Nanobody design against a Ruegeria helix-turn-helix protein

The target is a helix-turn-helix domain-containing protein from Ruegeria sp.

Target sequence: MSLRDLLPLSLREVADHAGAHIACAVALEFGGTVWRVPSHKTHPDAVRLRDLVGEAPVITLTLTLGGHSLDVPLARRAVVRWLAERGMGTTAIAARLHMTRSTVRRYMREGRG

Starting nanobody, numbered sequentially along the chain: QVQLVETGGGLVQAGGSLRLSCAASGNFRGILARGWFRQAPGKQRELVAAIFDDGSTFYADSVKGRFTISRDNTKGSVYLQMNSLKPEDTAVYYCAAVIKSPSGGISFYWGRGTQVTVSS

In silico complex, binder last:
């Protein structure tokens, strides 16, 4: 099961345009908010995302969805898997996402199919 | 409704050059950003280059030093000069733009695409 397949539908549009990695970064940084997609690479939110996923995905996001407002879900299943793939350990993921370690481990097993 | 139309694609030998053009037509107030994407067979569409309304640019690492994006704000056109072409540059190239409507809304548009084929 891919990161895209774990994403809620509202973030799959982001993934389809700009990639699953930046969709997960958007969920991590802006989940639980109504968020306006930056329309320029110098916007503070664009700089913040660039630091997580690199410049190319951020430019793609600004070009494809810039100015669009998103009700960004937490997308915890996708974010847990994404952080684990980036090398973050279970305890650090749990702390970052305000989850239990057991739930983090369960989500990691579910996403592997 | 806004339309983007690409021209300038074709077949070219490795080491050669092409210039792609993209014209925007329709009812709009301004263009906030323009870009070129490409999609090779069996691959995901990827960003090649972009230019924003302040003139700042972006280039993918694979094309830096070989490709130049430029614009004509009077015509609403964007261009991609492609030099030192390689077989790996073979793809359909898509123009993209972020456009402000007369009502002030912001929307993204794709062009129809133009084929670039680089023979070795």
């Amino acid at each position: 099961m891919s990161l895209r397949d774990l994403l809620p539908l509202s973030l799959r549009e982001v993934a389809d345009h700009a990639g699953a990695h930046i969709a997960c970064a958007v969920a991590l940084e802006f989940g639980g908010t109504v968020w306006r997609v930056p329309s320029h690479k110098t916007h503070p939110d664009a700089v913040r995302l660039r630091d997580l996923v690199g410049e190319a995905p951020v430019i793609t996001l600004t070009l494809t969805l810039g100015g669009h407002s998103l009700d960004v879900p937490l997308a915890r299943r996708a974010v847990v898997r994404w952080l684990a793939e980036r090398g973050m350990g279970t305890t650090a993921i749990a702390a970052r996402l305000h989850m239990t370690r057991s739930t983090v481990r369960r989500y990691m097993r579910e996403g592997r199919g | 409704q806004v339309q983007l139309v690409e021209t300038g694609g074709g077949l070219v030998q490795a080491g050669g050059s092409l210039r792609l053009s993209c014209a925007a037509s329709g009812n709009f107030r301004g263009i906030l950003a323009r870009g070129w994407f490409r999609q090779a067979p069996g691959k995901q569409r990827e960003l090649v280059a972009a230019i924003f309304d302040d003139g700042s640019t972006f280039y993918a690492d694979s094309v830096k030093g070989r490709f130049t994006i430029s614009r004509d704000n009077t015509k609403g056109s964007v261009y991609l000069q492609m030099n030192s072409l390689k077989p790996e540059d073979t793809a359909v190239y898509y123009c993209a733009a972020v456009i402000k409507s007369p009502s002030g809304g912001i929307s993204f548009y794709w062009g129809r695409g133009t084929q670039v084929t680089v023979s070795s």

All structures and binding outcomes here are computed predictions, not assay results.

Swap in Val98Leu, in CDR3, and the binder is predicted to end up stronger than the starting design. Valine rests against the target's helical Leu63, whereas leucine meets target loop residues Ser39 and Gly66. Its extra length probably lets it fill space that valine cannot reach. The mutation is kept.

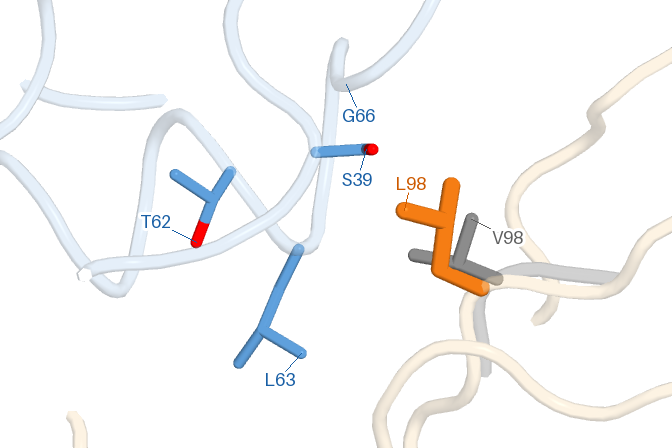
Val98Leu near target Ser39, Leu63 and Gly66, with the old side chain gray, the new one orange and target residues blue. In every panel, a dashed line is a polar contact in that particular model; the discussion ignores those that don't recur across predictions.

What Ala50Gly and Phe108His together do to predicted binding is improve it. In CDR2, Ala50 only grazes target Ile59, and glycine makes no lasting contact. In CDR3, Phe108 lies against target Leu63 and Thr64, while histidine hydrogen bonds to the backbone of Leu63, Thr64 and Gly66 and touches Leu65. Binder Asp53 also gains a hydrogen bond to target His40, and binder Trp110 meets Thr64. A polar side chain plausibly suits the exposed backbone at this helix end, though neither mutation is tested alone. Both carry forward.

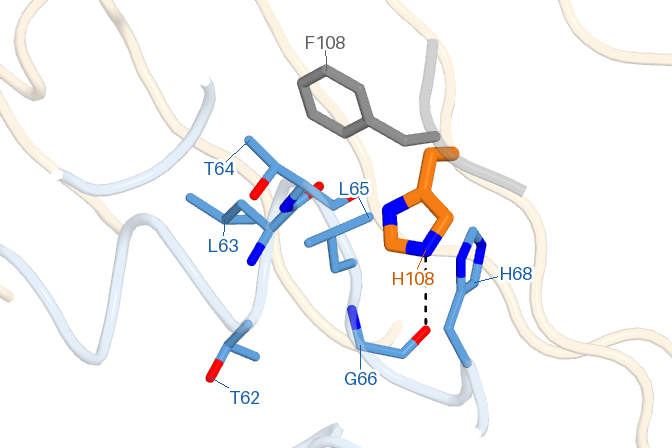
Phe108His beside target Leu63, Thr64, Leu65 and Gly66.

Given Arg34Lys in CDR1, the model expects diminished binding relative to the best design so far. Both side chains are positive and only brush target Leu63, so the contacts do not explain the drop. Arg34 stays.

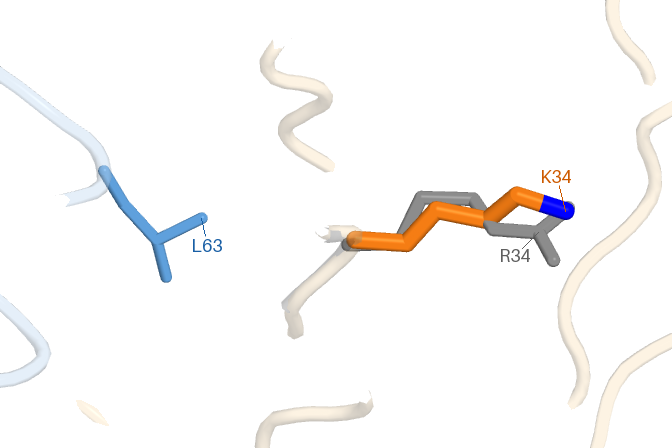
Arg34Lys near target Leu63.

Once Gly105Arg and His108Asn are introduced in CDR3, the binder is predicted to hold the target more tightly. Position 105 has no persistent target contact with either residue. Asn108 retains the hydrogen bond to target Leu63's backbone and the contact with Thr64, but gives up histidine's other interactions. The hydrogen bond to target His40 passes from binder Asp53 to Asp54. These contacts offer no clear reason for the gain, which belongs to the pair. This candidate becomes the best design so far.

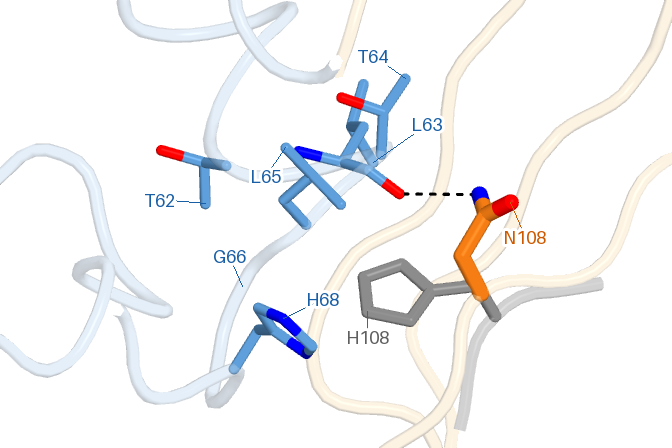
His108Asn beside target Leu63, Thr64 and Gly66.

Swap in Phe52Leu and Ile106Ser, and the modelled binder ends up much weaker. Phe52 in CDR2 spans target His40, Lys41 and Ile59, while leucine holds only Lys41. In CDR3, Ile106 sits against target Gly67, while serine merely skims Gly66 and His68. The His40 hydrogen bond returns from binder Asp54 to Asp53, and framework Leu47 loses target Ala56. Reduced nonpolar coverage at either site could be responsible. The pair is dropped.

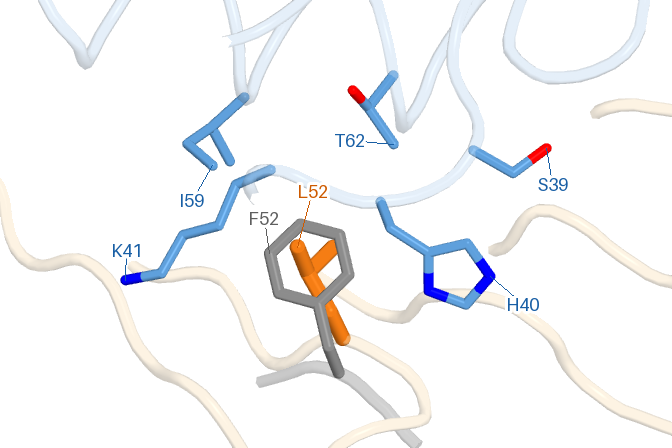
Phe52Leu near target His40, Lys41 and Ile59.

What Phe58Trp in CDR2 does to computed binding is reduce it. Tryptophan keeps phenylalanine's contacts with target Glu55, Ala56 and Ile59 and adds a hydrogen bond to Glu55. However, binder Leu47, Leu98 and Ile106 lose target Ala56, Ser39 and Gly67, respectively. The larger ring may shift the whole binder, costing more than the new bond supplies. Phe58 remains.

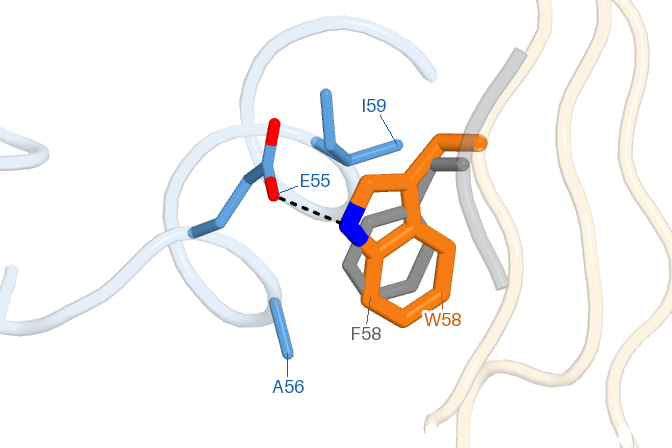
Phe58Trp against target Glu55, Ala56 and Ile59.

Given Asp54Gly and Ser56Ala, both in CDR2, the model expects sharply diminished binding. Asp54 lies against target His40 and hydrogen bonds to it, and glycine has no side chain to do either. Ser56 only grazes target His40 and Lys41, and alanine grazes just Lys41. Binder Leu47 also loses target Ala56. The missing aspartate is the likelier cause, though this candidate alone cannot show that. Neither mutation is kept.

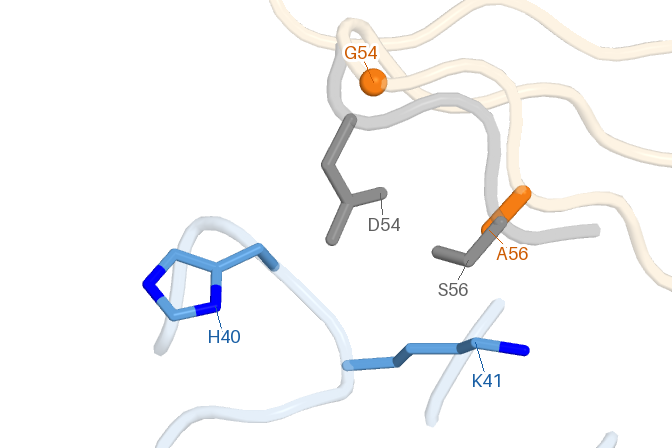
Asp54Gly and Ser56Ala near target His40 and Lys41.

Once Leu32Ser in CDR1 and Asp53Glu in CDR2 are in place, the binder is predicted to hold the target more loosely. The original residues lightly touch target Ser39 and His40, respectively, and their replacements make no stable contact. Around target Leu63, binder Ala33, Phe52 and Leu98 move in, while Phe37 loses contact and Asn108 loses its hydrogen bond. Leu98 also leaves Ser39. One or both original residues may help position the binding loops, and both stay.

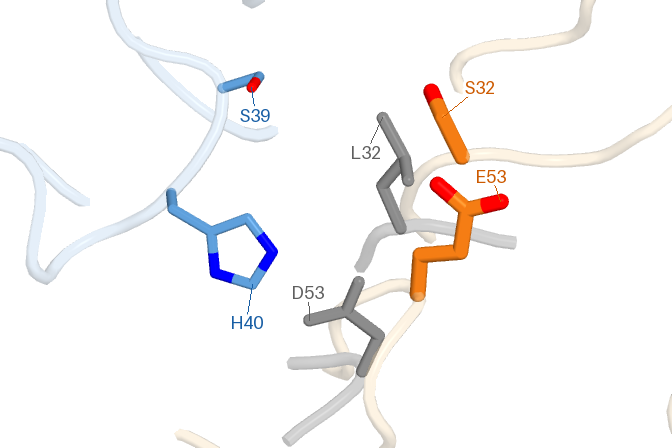
Leu32Ser and Asp53Glu near target Ser39 and His40.

Swap in Arg29Ser, and the binder is predicted to bind about as well as the best design so far. Neither residue at this CDR1 position engages the target consistently, which probably explains why losing the charge matters little. The mutation is not carried forward.

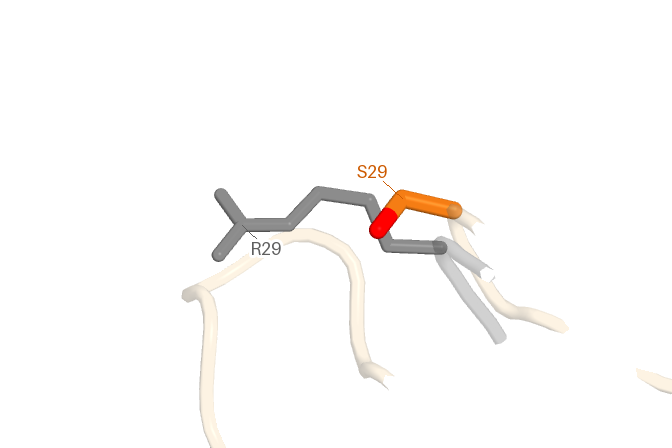
Arg29Ser, with no target residue close enough to draw.

What Phe58Met does to predicted binding is reduce it greatly. Methionine still touches target Glu55, Ala56 and Ile59, and binder Leu98 gains Thr62. But hydrogen bonds disappear from binder Asp54 to His40, from Thr57's backbone to Lys41, and from Asn108 to Leu63's backbone. Taken with the tryptophan result, this suggests that phenylalanine's size and flat, rigid shape seat the binder in a way that supports distant contacts. Phe58 is retained.

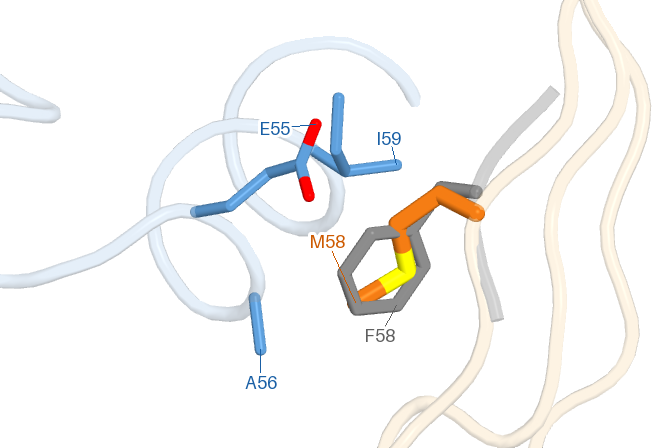
Phe58Met against target Glu55, Ala56 and Ile59.

Given the reversion Leu98Val, the model expects diminished binding. Valine trades target Ser39 and Gly66 for Leu63 again. Binder Asn108 gains a hydrogen bond to Thr64's backbone, but Asp54 loses its bond to His40. Leucine is thus preferred in two different backgrounds, consistent with its longer reach, and it stays.

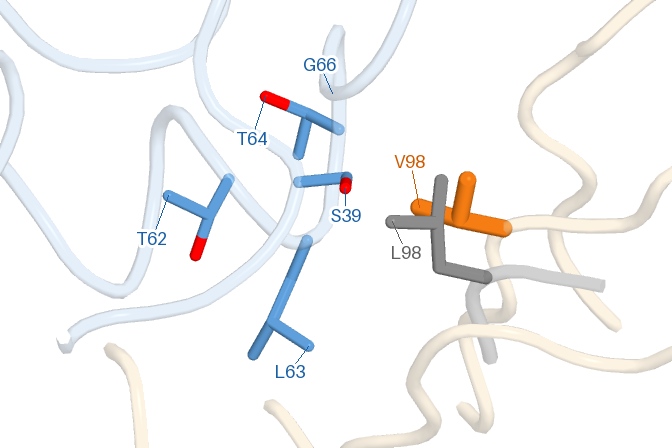
Leu98Val near target Ser39, Leu63 and Gly66.

Once Ser56Ala is introduced alone, the binder is predicted to bind about as before. The faint contact with target His40 goes and the one with Lys41 remains, while binder Leu47 loses target Ala56. These changes appear to cost little, which points to Asp54Gly as the main source of the earlier pair's large drop. The best design so far is unchanged.

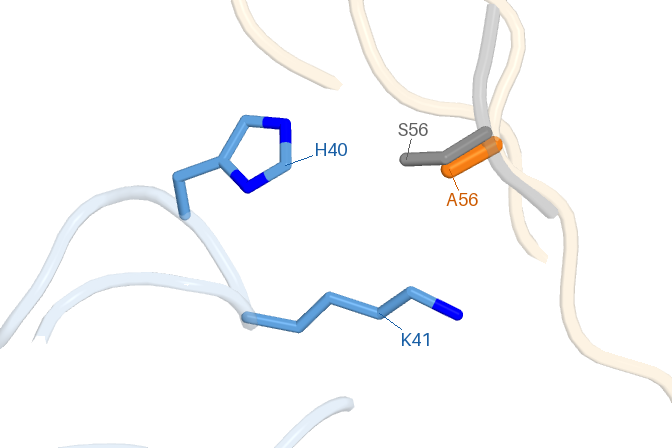
Ser56Ala near target His40 and Lys41.

Swap in Gly35Tyr in CDR1, and the binder is expected to end up far weaker. Glycine lies just within reach of target Leu63. With tyrosine, the model cannot place the binder reliably, so its contacts are unknown. A large ring may simply have no room beside the target helix. Gly35 stays.

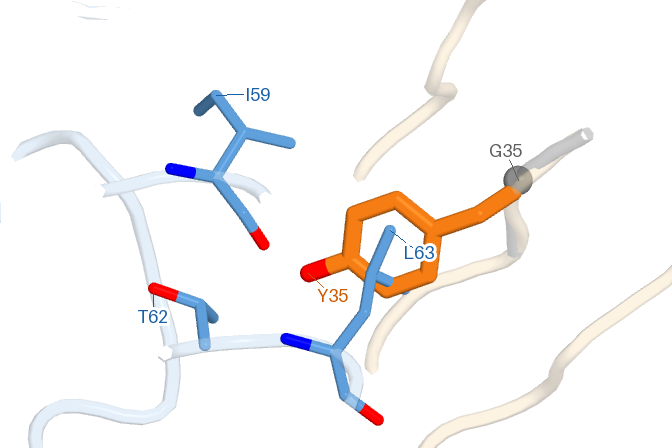
Gly35Tyr laid onto the earlier design's pose, near target Ile59, Thr62 and Leu63.

What Leu32His and Asp54Lys do to modelled binding is reduce it steeply. Position 32 exchanges a slight contact with target Ser39 for one with His40. Lysine reverses the charge at 54 and loses the hydrogen bond and contact with His40, while binder Leu47 and Ile106 lose target Ala56 and Gly67. A positive side chain probably suits the His40 and Lys41 loop poorly, though Leu32His may contribute. Both are discarded.

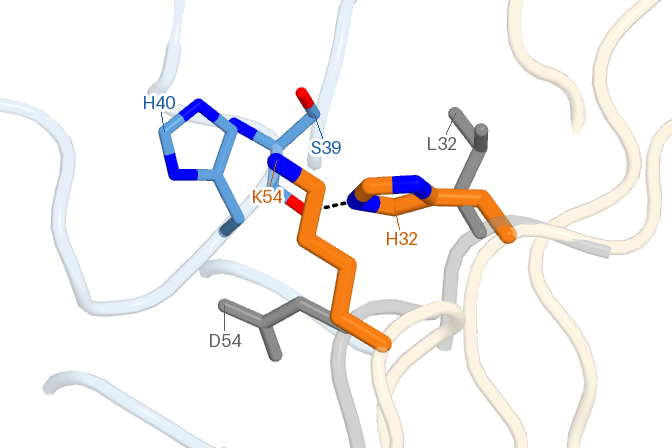
Leu32His and Asp54Lys near target Ser39 and His40.

Given Phe52His and Asp54Thr, the model expects severely diminished binding and finds no dependable arrangement of the complex. Both original residues engage target His40, and Phe52 also covers Lys41 and Ile59. A more polar ring and a neutral threonine may undermine that grip, but their effects cannot be separated. Neither is kept.

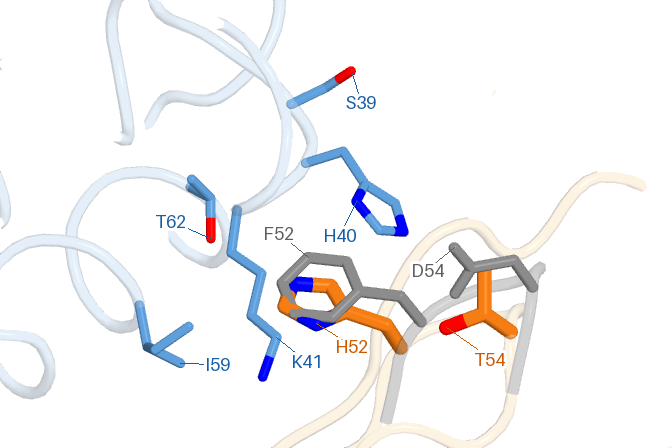
Phe52His and Asp54Thr near target His40, Lys41 and Ile59.

Once Asp54Leu and Asn108Trp are made, the binder is predicted to hold the target far more loosely, and its placement becomes uncertain. Leucine cannot replace aspartate's hydrogen bond to target His40, and tryptophan may be too bulky where asparagine bonds to Leu63's backbone. Either could explain the loss, and both are dropped.

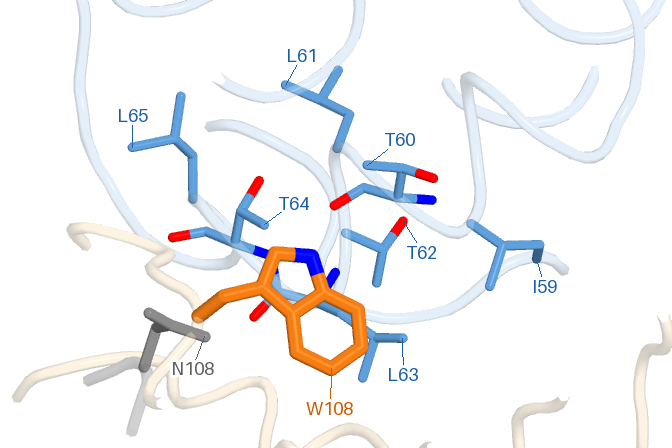
Asn108Trp laid onto the earlier design's pose, near target Thr62, Leu63 and Thr64.

The best design overall is the fourth candidate, which differs from the start by Ala50Gly, Val98Leu, Gly105Arg and Phe108Asn. Its predicted binding is far better than the start's, with moderate confidence in the modelled interface.

Final sequence: QVQLVETGGGLVQAGGSLRLSCAASGNFRGILARGWFRQAPGKQRELVAGIFDDGSTFYADSVKGRFTISRDNTKGSVYLQMNSLKPEDTAVYYCAALIKSPSGRISNYWGRGTQVTVSS

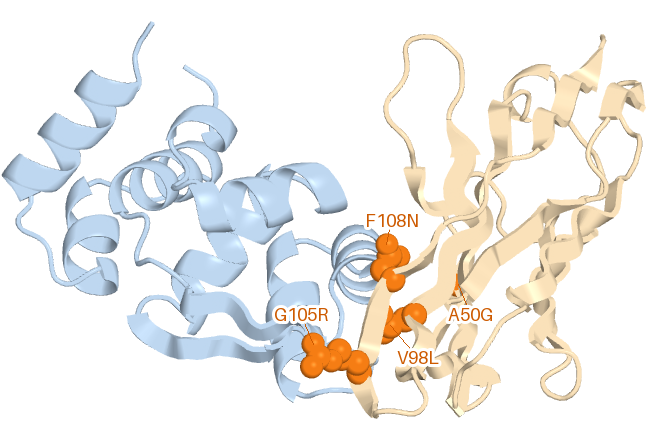
The final complex, with the target pale blue, the binder pale orange and side chains that differ from the start as orange spheres.

The predictions favor nonpolar coverage of the target's helical surface from Glu55 to Thr64, supplied by binder Phe37, Leu47, Phe58 and Trp110. Phenylalanine at 58 does better than tryptophan or methionine. Leucine does better than valine at 98, where it reaches target Ser39 and Gly66, and Ile106 covers neighboring Gly67.

At the target's His40 and Lys41 loop, the model favors aromatic Phe52 and a hydrogen-bonding aspartate at 54, supported by Thr57's backbone. Every candidate replacing Phe52 or Asp54 fares much worse, though each carries a second mutation. At 108, the favored designs offer a modestly sized polar side chain to target Leu63's backbone, also on the evidence of paired mutations.

The predictions argue against tyrosine's bulk at 35, lysine at 34, and gaining a local hydrogen bond at the expense of contacts elsewhere. Serine at 29 and alanine at 56 make little predicted difference.